# Antibody substitutions against a Ruegeria phosphopantetheine-binding protein

The surface this antibody Fv covers on the Ruegeria phosphopantetheine-binding protein combines short helices with loops rich in acidic residues. All structures and binding outcomes here are predictions, with no measured affinities behind them.

Target: MEKRPTLETIRKDVLSFLDDVPDDHENLLDYGLNSIEFMTLVARWEAKGIRADFNSLARNPTMGAILSVLGDQLAAAGDLIDG

Starting Fv: VH: EVQLQESGPSLVKPSQTLSLTCSVTGDSFRRKLWSWIRKFPGNKLEYMGYIKRRTPILYHPSLKSRISITRDTSKNQYYLQLNSVTTEDTATYYCASQSLSVWGAGTTVTVSS VL: DIVLTQSPATLSVTPGDSVSLSCRASQSVFMMLHWYQQKSHESPRLLIKYADQLESGIPSRFSGSGSGTDFTLSINSVETEDFGMYFCQQSLLLPYTFGGGTKLEIK

Modelled complex:
Amino acid sequence: MEKRPTLETIRKDVLSFLDDVPDDHENLLDYGLNSIEFMTLVARWEAKGIRADFNSLARNPTMGAILSVLGDQLAAAGDLIDG
Amino acid sequence: EVQLQESGPSLVKPSQTLSLTCSVTGDSFRRKLWSWIRKFPGNKLEYMGYIKRRTPILYHPSLKSRISITRDTSKNQYYLQLNSVTTEDTATYYCASQSLSVWGAGTTVTVSS
Amino acid sequence: DIVLTQSPATLSVTPGDSVSLSCRASQSVFMMLHWYQQKSHESPRLLIKYADQLESGIPSRFSGSGSGTDFTLSINSVETEDFGMYFCQQSLLLPYTFGGGTKLEIK
């Protein structure tokens, strides 16, 4: 049985690569999320049915932007576990 | 506002160890990551590396055997140690935020007999 | 390592001219390409991030374009304070790499 991601699991996925917890508007690169790690996260989310565009997300690498973009997709999918 | 200041010797002899300090002010309670970069004569920039506690330390592959980057979080300082220097290590050394959006003033190190 | 090739190496212009500086990557870096200015006796200054996003505090005469392997920094109506070195930098793969630079100098 494959669990669908929630906004909370997406947040935890991002935080698993970081040494500290940034504010939602802060640049994740300054806290240690490099581009390869970000690609890994995008691939993980796509395997769970999220259409995550790496180019779009990487241009504004903040927690707030990721959660906003993916939140819209999770709501559109209709059968989501709310996080 | 965040400020970065490099400090250390301006002259080092070949075969010695170069040791530099980056002092960070204005953001000392945040555990952001800071990098070392150097600029050679002739305007060539080289990313040297940074330290990340939860993941492997990442250095430029050509420096891997000679470089050590460490930190003292109680002093909000980052340290660069480069062993067995040669005249080819003569450069201006900078510390910068990991996104490379904030840079220190730089410190020029000459390696000469 | 990803090699960034900047051209031309030197660009001699008169204040008021508009110019374009080229940066080519040895493989696609998507839009993970950034531009820096370095004047004499100063540290590098971020101008453009992610190919085309103007950094806060940078004059609007600077702009960037491109994606993948071909990138351009444009300066509309060069001012005397713009002379100096310009570098591109990729942030896709560690180690981050820089181009060899373009020197913008007065004609």

Numbering runs sequentially along each chain. Each mutant is made from, and compared with, the reference: the best design so far, initially the starting Fv.

## Heavy-chain L33F and light-chain L92V

Problem: What follows from enlarging a CDR-H1 leucine with L33F while shrinking one in CDR-L3 with L92V?

Solution: The mutant ranks far lower, with no reliable binding geometry. In the reference, heavy-chain L33 hydrogen-bonds backbone to backbone with target D30 and rests against Y31 and G32, while light-chain L92 meets target M39. Either substitution could be responsible.

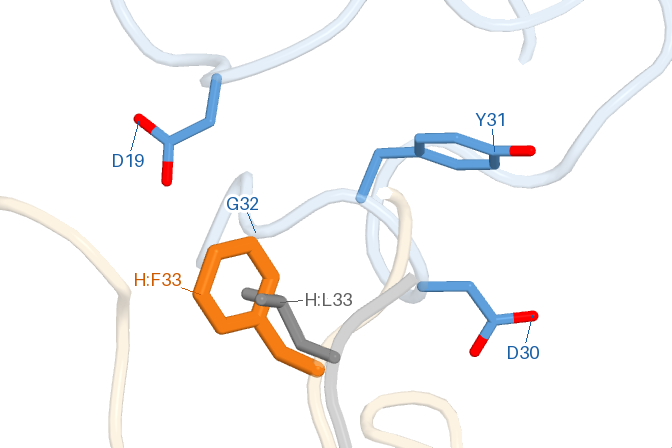
Heavy-chain L33F near target D30, Y31 and G32, with the old side chain gray, the new one orange and target residues blue. Each close-up shows one of several predicted models, with close polar atoms joined by dashes; the text counts only contacts that most of the models share.

## Heavy-chain R31Y and R54Y

Problem: Can tyrosines replace arginines through R31Y in CDR-H1 and R54Y in CDR-H2?

Solution: The calculation strongly disfavors the pair and cannot place it dependably. Heavy-chain R31 contacts target D20 in the reference; R54 has no lasting partner. Removing positive charge near acidic loops may hurt, but neither substitution is isolated.

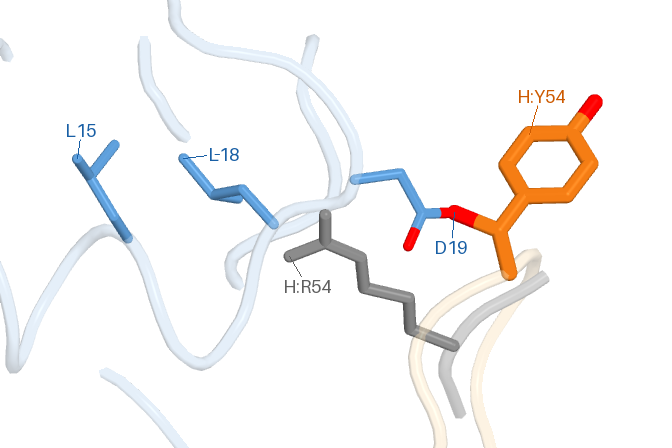
Heavy-chain R54Y near target L15, L18 and D19.

## Heavy-chain T55R

Problem: What does an extra CDR-H2 arginine, T55R, do?

Solution: The ranking is essentially unchanged, so the reference stays. Unlike threonine, arginine reaches target E37 to form a salt bridge. Heavy-chain R31 also gains target E26 and Y31, but heavy-chain R30 loses its bridge to target D23, possibly offsetting the additions.

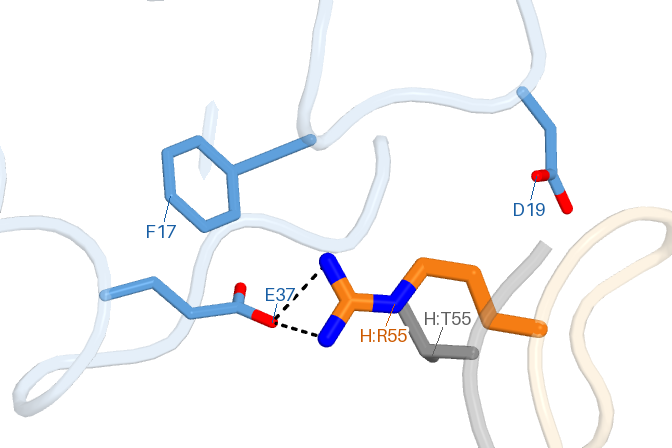
Heavy-chain T55R with target F17, D19 and E37.

## Heavy-chain S99N

Problem: How does S99N, from hydroxyl to amide in CDR-H3, fare?

Solution: It brings a large predicted loss, and the docking becomes uncertain. Serine hydrogen-bonds to target D30 through both backbone and side chain. The longer asparagine may not fit that close arrangement.

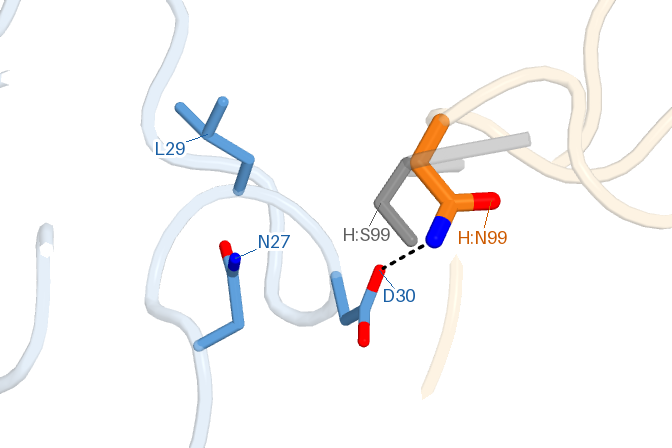
Heavy-chain S99N near target N27, L29 and D30.

## Heavy-chain Q98M

Problem: What happens when Q98M makes the neighboring CDR-H3 side chain nonpolar?

Solution: The mutant outperforms in silico and becomes the reference. Methionine keeps glutamine's packing against target L29 and D30 and adds a hydrogen bond from its own backbone to D30. Its similar length and greater hydrophobicity plausibly suit the target leucine.

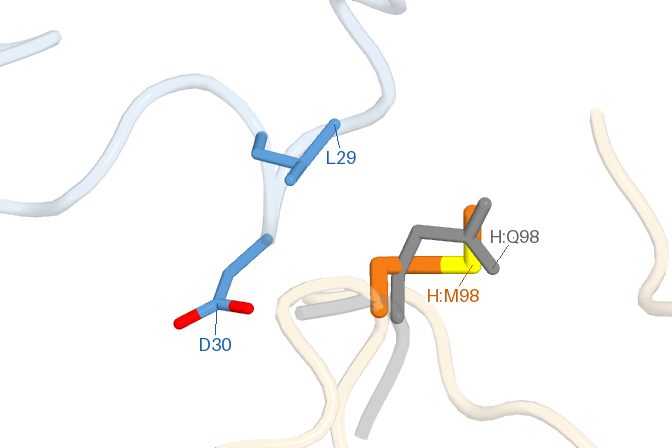
Heavy-chain Q98M beside target L29 and D30.

## Heavy-chain L33P

Problem: Does CDR-H1 accept the rigid ring of L33P?

Solution: The substitution is predicted to destabilize the complex greatly. Proline touches target D30 and Y31, but leucine's backbone bond to D30 disappears, as does that of heavy-chain M98. Proline has no amide hydrogen and restricts the backbone, which probably contributes.

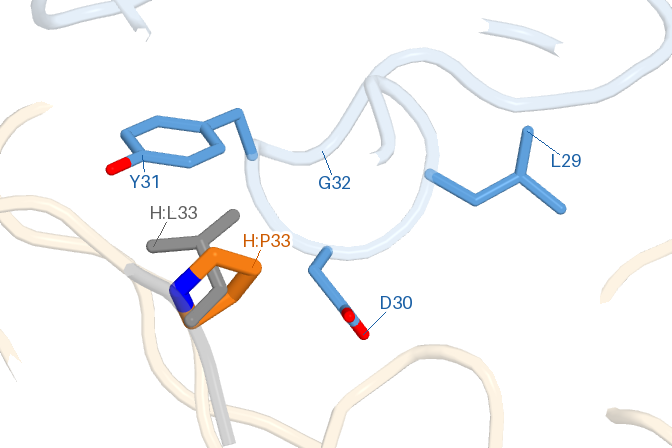
Heavy-chain L33P with target L29, D30, Y31 and G32.

## Heavy-chain R53Y

Problem: How does an aromatic residue, R53Y, compare in CDR-H2?

Solution: It ranks lower. Arginine forms a salt bridge with target D19 and hydrogen-bonds to the backbone of S16 and L18. Tyrosine gives these up, retaining the backbone bond to D19 and lying against it. Its large ring may fit this loop poorly.

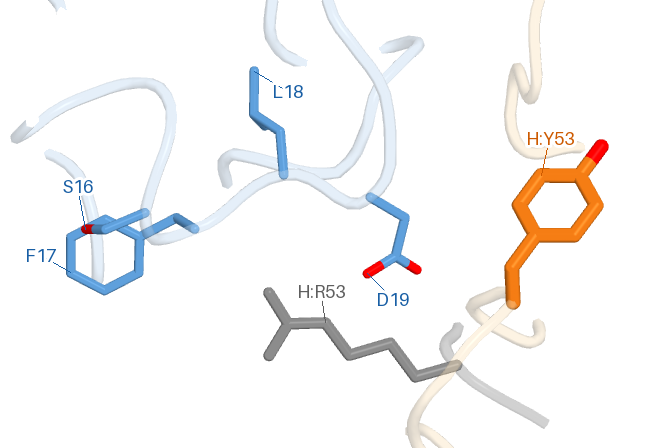
Heavy-chain R53Y with target S16, F17, L18 and D19.

## Light-chain Y50K and L92N

Problem: What comes of combining Y50K in CDR-L2 with L92N in CDR-L3?

Solution: The mutant underperforms badly in silico, yielding no trustworthy complex. Light-chain Y50 lies against target A58 and R59, where lysine could repel the arginine. Light-chain L92 only grazes target S35, I36 and M39, a largely nonpolar patch that may not suit asparagine. Their effects cannot be separated.

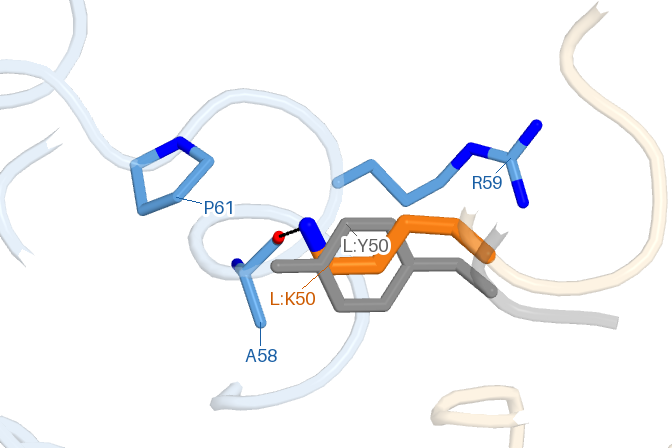
Light-chain Y50K near target A58, R59 and P61.

## Light-chain M32L

Problem: Does exchanging a flexible CDR-L1 side chain for a branched one, M32L, matter?

Solution: It gives a predicted gain and is carried forward. Methionine touches target A58; leucine reaches F54 as well, as does nearby light-chain F30. The compact side chain seems to fit this hydrophobic helix surface better.

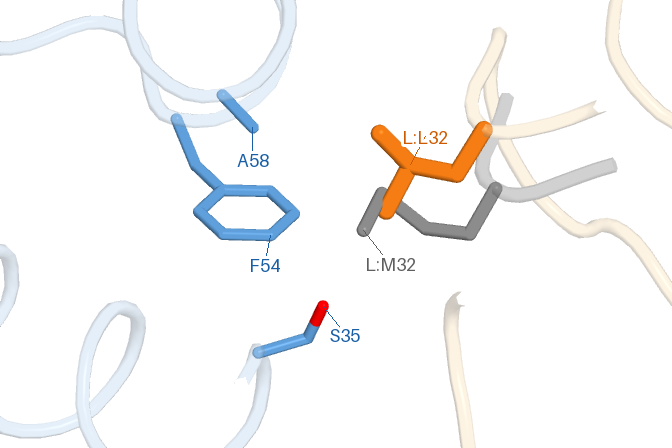
Light-chain M32L with target S35, F54 and A58.

## Heavy-chain K52F

Problem: What is the effect of K52F, from amine to aromatic ring in CDR-H2?

Solution: The calculation heavily disfavors it. Lysine hydrogen-bonds to the backbone of target F17 and G32 and pairs with E37. Phenylalanine can do none of this and instead leans on target D19, which loses bonds to heavy-chain R53 and framework R71. The site appears to need a charged donor.

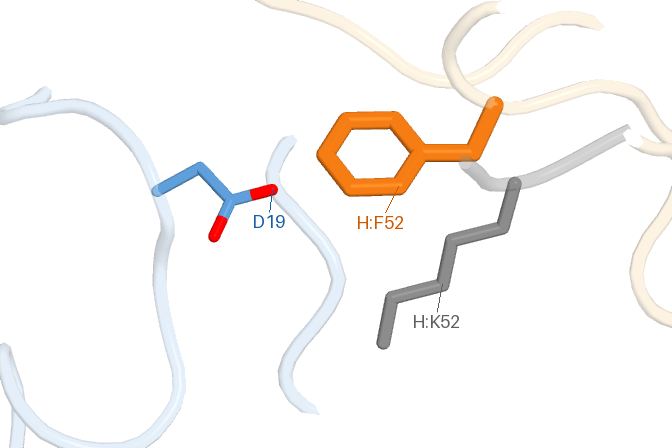
Heavy-chain K52F near target D19, with the old binder laid onto the new pose.

## Heavy-chain R30H and S99G

Problem: How do R30H in CDR-H1 and S99G in CDR-H3 perform together?

Solution: They rank much lower. Arginine's contacts with target V21, D23 and Y31 give way to histidine merely brushing D20. Glycine keeps the backbone bond to target D30 but lacks serine's hydroxyl, and heavy-chain M98 loses its D30 bond too. Either substitution, or both, may carry the cost.

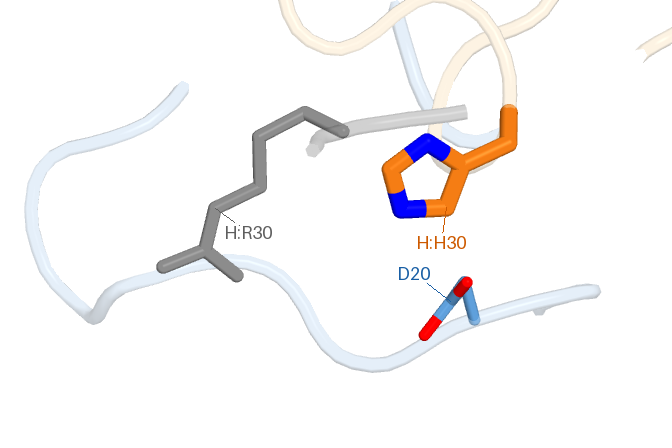
Heavy-chain R30H near target D20, with the old binder laid onto the new pose.

## Heavy-chain L33K

Problem: What does a positive charge, L33K, bring to CDR-H1?

Solution: The result is a large predicted loss. Lysine retains leucine's contacts with target D30 and Y31 and adds a salt bridge to D19. However, heavy-chain R53 and R71 lose their bridges to that aspartate, suggesting that lysine displaces existing partners.

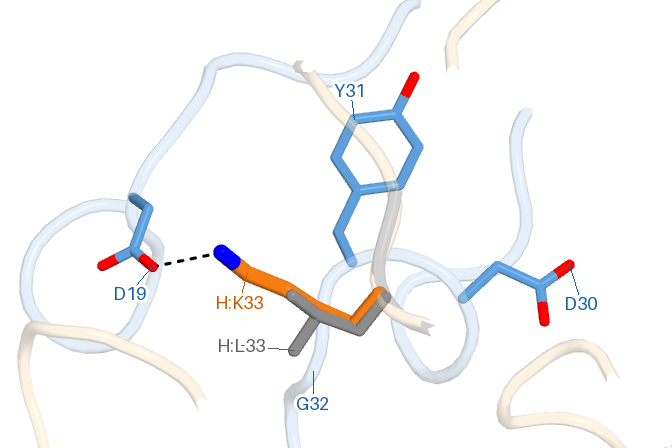
Heavy-chain L33K with target D19, D30, Y31 and G32.

## Heavy-chain L33N

Problem: And L33N, a neutral polar residue close to leucine in size?

Solution: It underperforms in silico. The backbone bond to target D30 survives, but packing on Y31 goes, and heavy-chain K52 loses its bridge to target E37. Together, the variants here suggest that both the backbone bond and leucine's nonpolar shape matter.

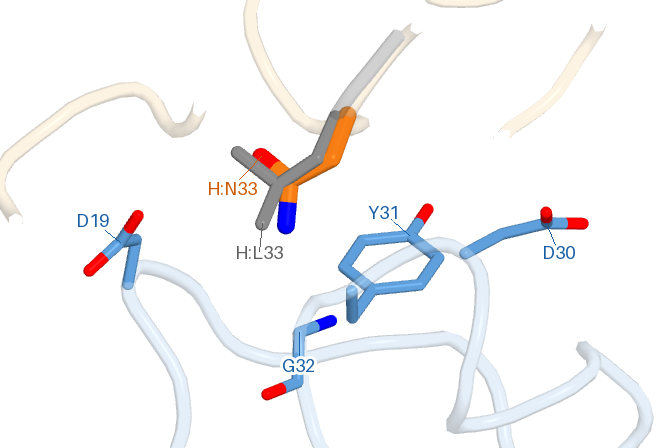
Heavy-chain L33N with target D19, D30, Y31 and G32.

## Light-chain L32W

Problem: How does CDR-L1 respond to the much larger L32W?

Solution: The mutant is predicted to destabilize the complex substantially. Tryptophan keeps leucine's contacts with target F54 and A58 and extends to S35 and F38. These contacts do not explain the loss, though the bulky ring may strain the fit.

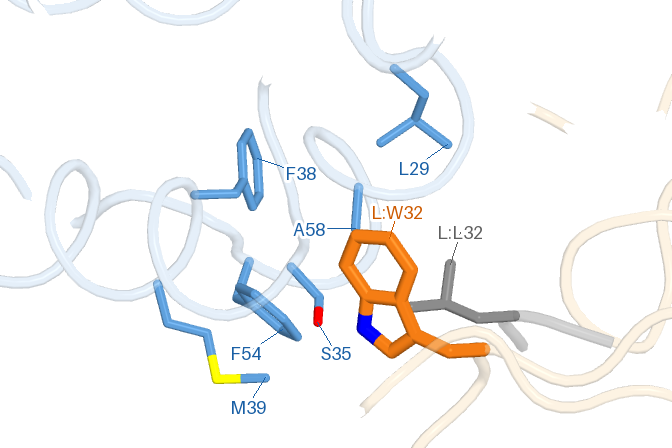
Light-chain L32W with target S35, F38, F54 and A58.

## Light-chain D52V

Problem: What if D52V makes an acidic CDR-L2 position hydrophobic?

Solution: The calculation disfavors it. Aspartate forms a salt bridge with target R59, whereas valine finds no stable partner. Losing that charge pairing is the likely cause.

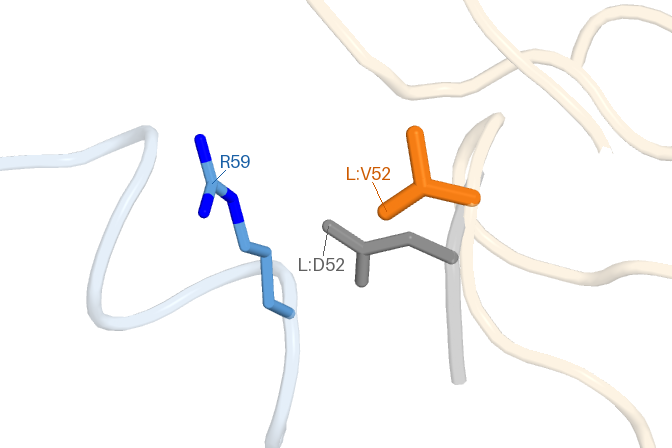
Light-chain D52V near target R59.

## Heavy-chain R53H

Problem: Where does R53H, a small polar ring in CDR-H2, rank?

Solution: It ranks about level, and arginine is retained. Like tyrosine, histidine keeps packing and a backbone bond at target D19 while losing the salt bridge and the bonds to S16 and L18, so those losses alone cannot explain R53Y. New links may compensate here: heavy-chain R30 to target E26, and heavy-chain R54 to target D19.

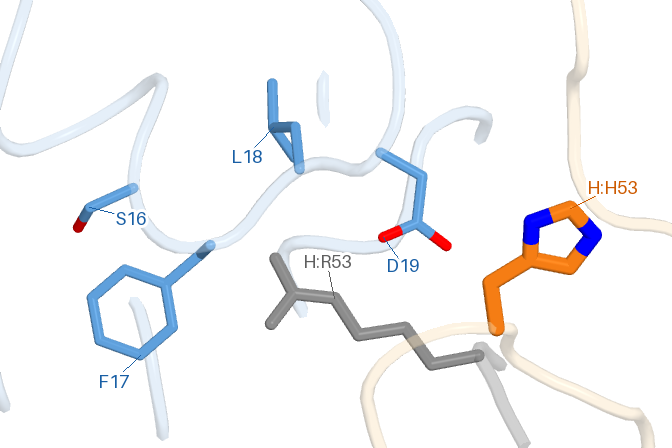
Heavy-chain R53H with target S16, F17, L18 and D19.

## Heavy-chain S97H

Problem: What does S97H, enlarging a CDR-H3 serine, do?

Solution: The mutant ranks far lower. Serine hardly reaches target D30; histidine presses against it, and heavy-chain R71 loses its bridge to target D19. Crowding around D30 is possible, but the contacts leave the size of the loss unexplained.

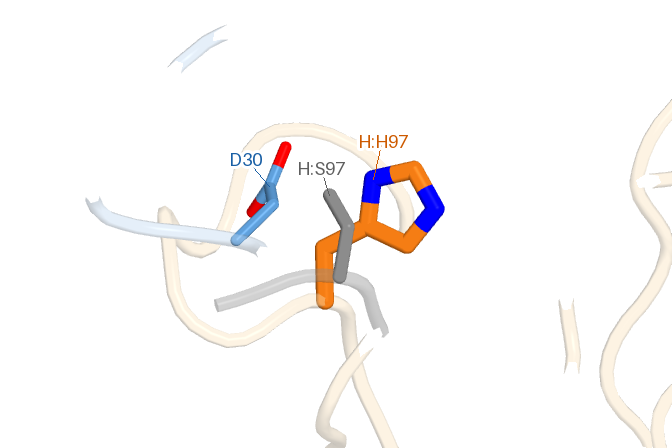
Heavy-chain S97H beside target D30.

## Heavy-chain R54S and light-chain L92F

Problem: What results from R54S in CDR-H2 together with L92F in CDR-L3?

Solution: The pair is favored by the calculation and is kept. Neither arginine nor serine at heavy-chain 54 holds a consistent target contact. Light-chain F92 settles against target S35 and M39, which leucine only skims, and its backbone hydrogen-bonds to S35, although light-chain L32 loses target F54. Fuller packing is a plausible reason, but neither substitution can take sole credit.

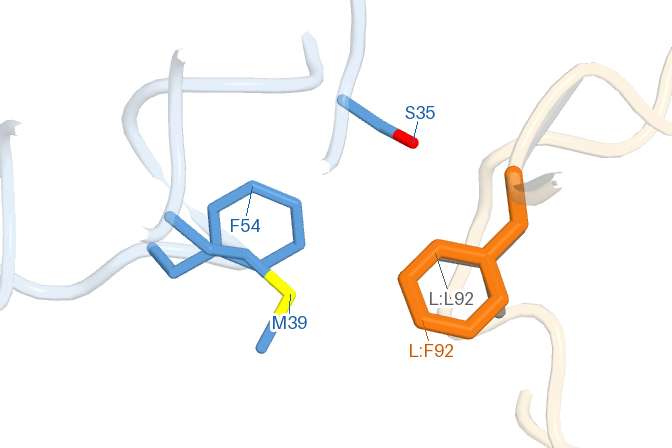
Light-chain L92F with target S35, M39 and F54.

## What the predictions favor

The best design carries heavy-chain R54S and Q98M with light-chain M32L and L92F. It ranks far higher than the starting Fv, and its interface is modelled with confidence.

Final Fv: VH: EVQLQESGPSLVKPSQTLSLTCSVTGDSFRRKLWSWIRKFPGNKLEYMGYIKRSTPILYHPSLKSRISITRDTSKNQYYLQLNSVTTEDTATYYCASMSLSVWGAGTTVTVSS VL: DIVLTQSPATLSVTPGDSVSLSCRASQSVFMLLHWYQQKSHESPRLLIKYADQLESGIPSRFSGSGSGTDFTLSINSVETEDFGMYFCQQSFLLPYTFGGGTKLEIK

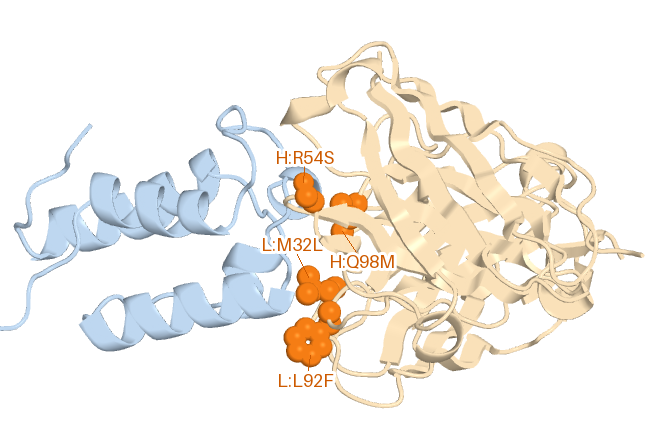
The final complex, with the target pale blue, the binder pale orange and side chains that differ from the start as orange spheres.

Around target L29 to G32, the predictions favor backbone hydrogen bonds to D30, supported by leucine at heavy-chain 33, methionine at 98 and small serines at 97 and 99. Nearby, they favor lysine at heavy-chain 52, facing target E37 and the F17 and G32 backbone, and arginine or histidine at heavy-chain 53 beside target D19.

On the helices, they favor fitted hydrophobic side chains: leucine at light-chain 32 against target A58 and, as tested alongside heavy-chain R54S, phenylalanine at light-chain 92 against target M39. Target R59 is best matched by aspartate at light-chain 52, with light-chain Y50 packed alongside.

The calculations argue against proline or polar side chains at heavy-chain 33, phenylalanine at 52, tyrosine at 53, enlarging 97 or 99, and tryptophan at light-chain 32. Added salt bridges bring no predicted gain here when existing ones are lost in exchange.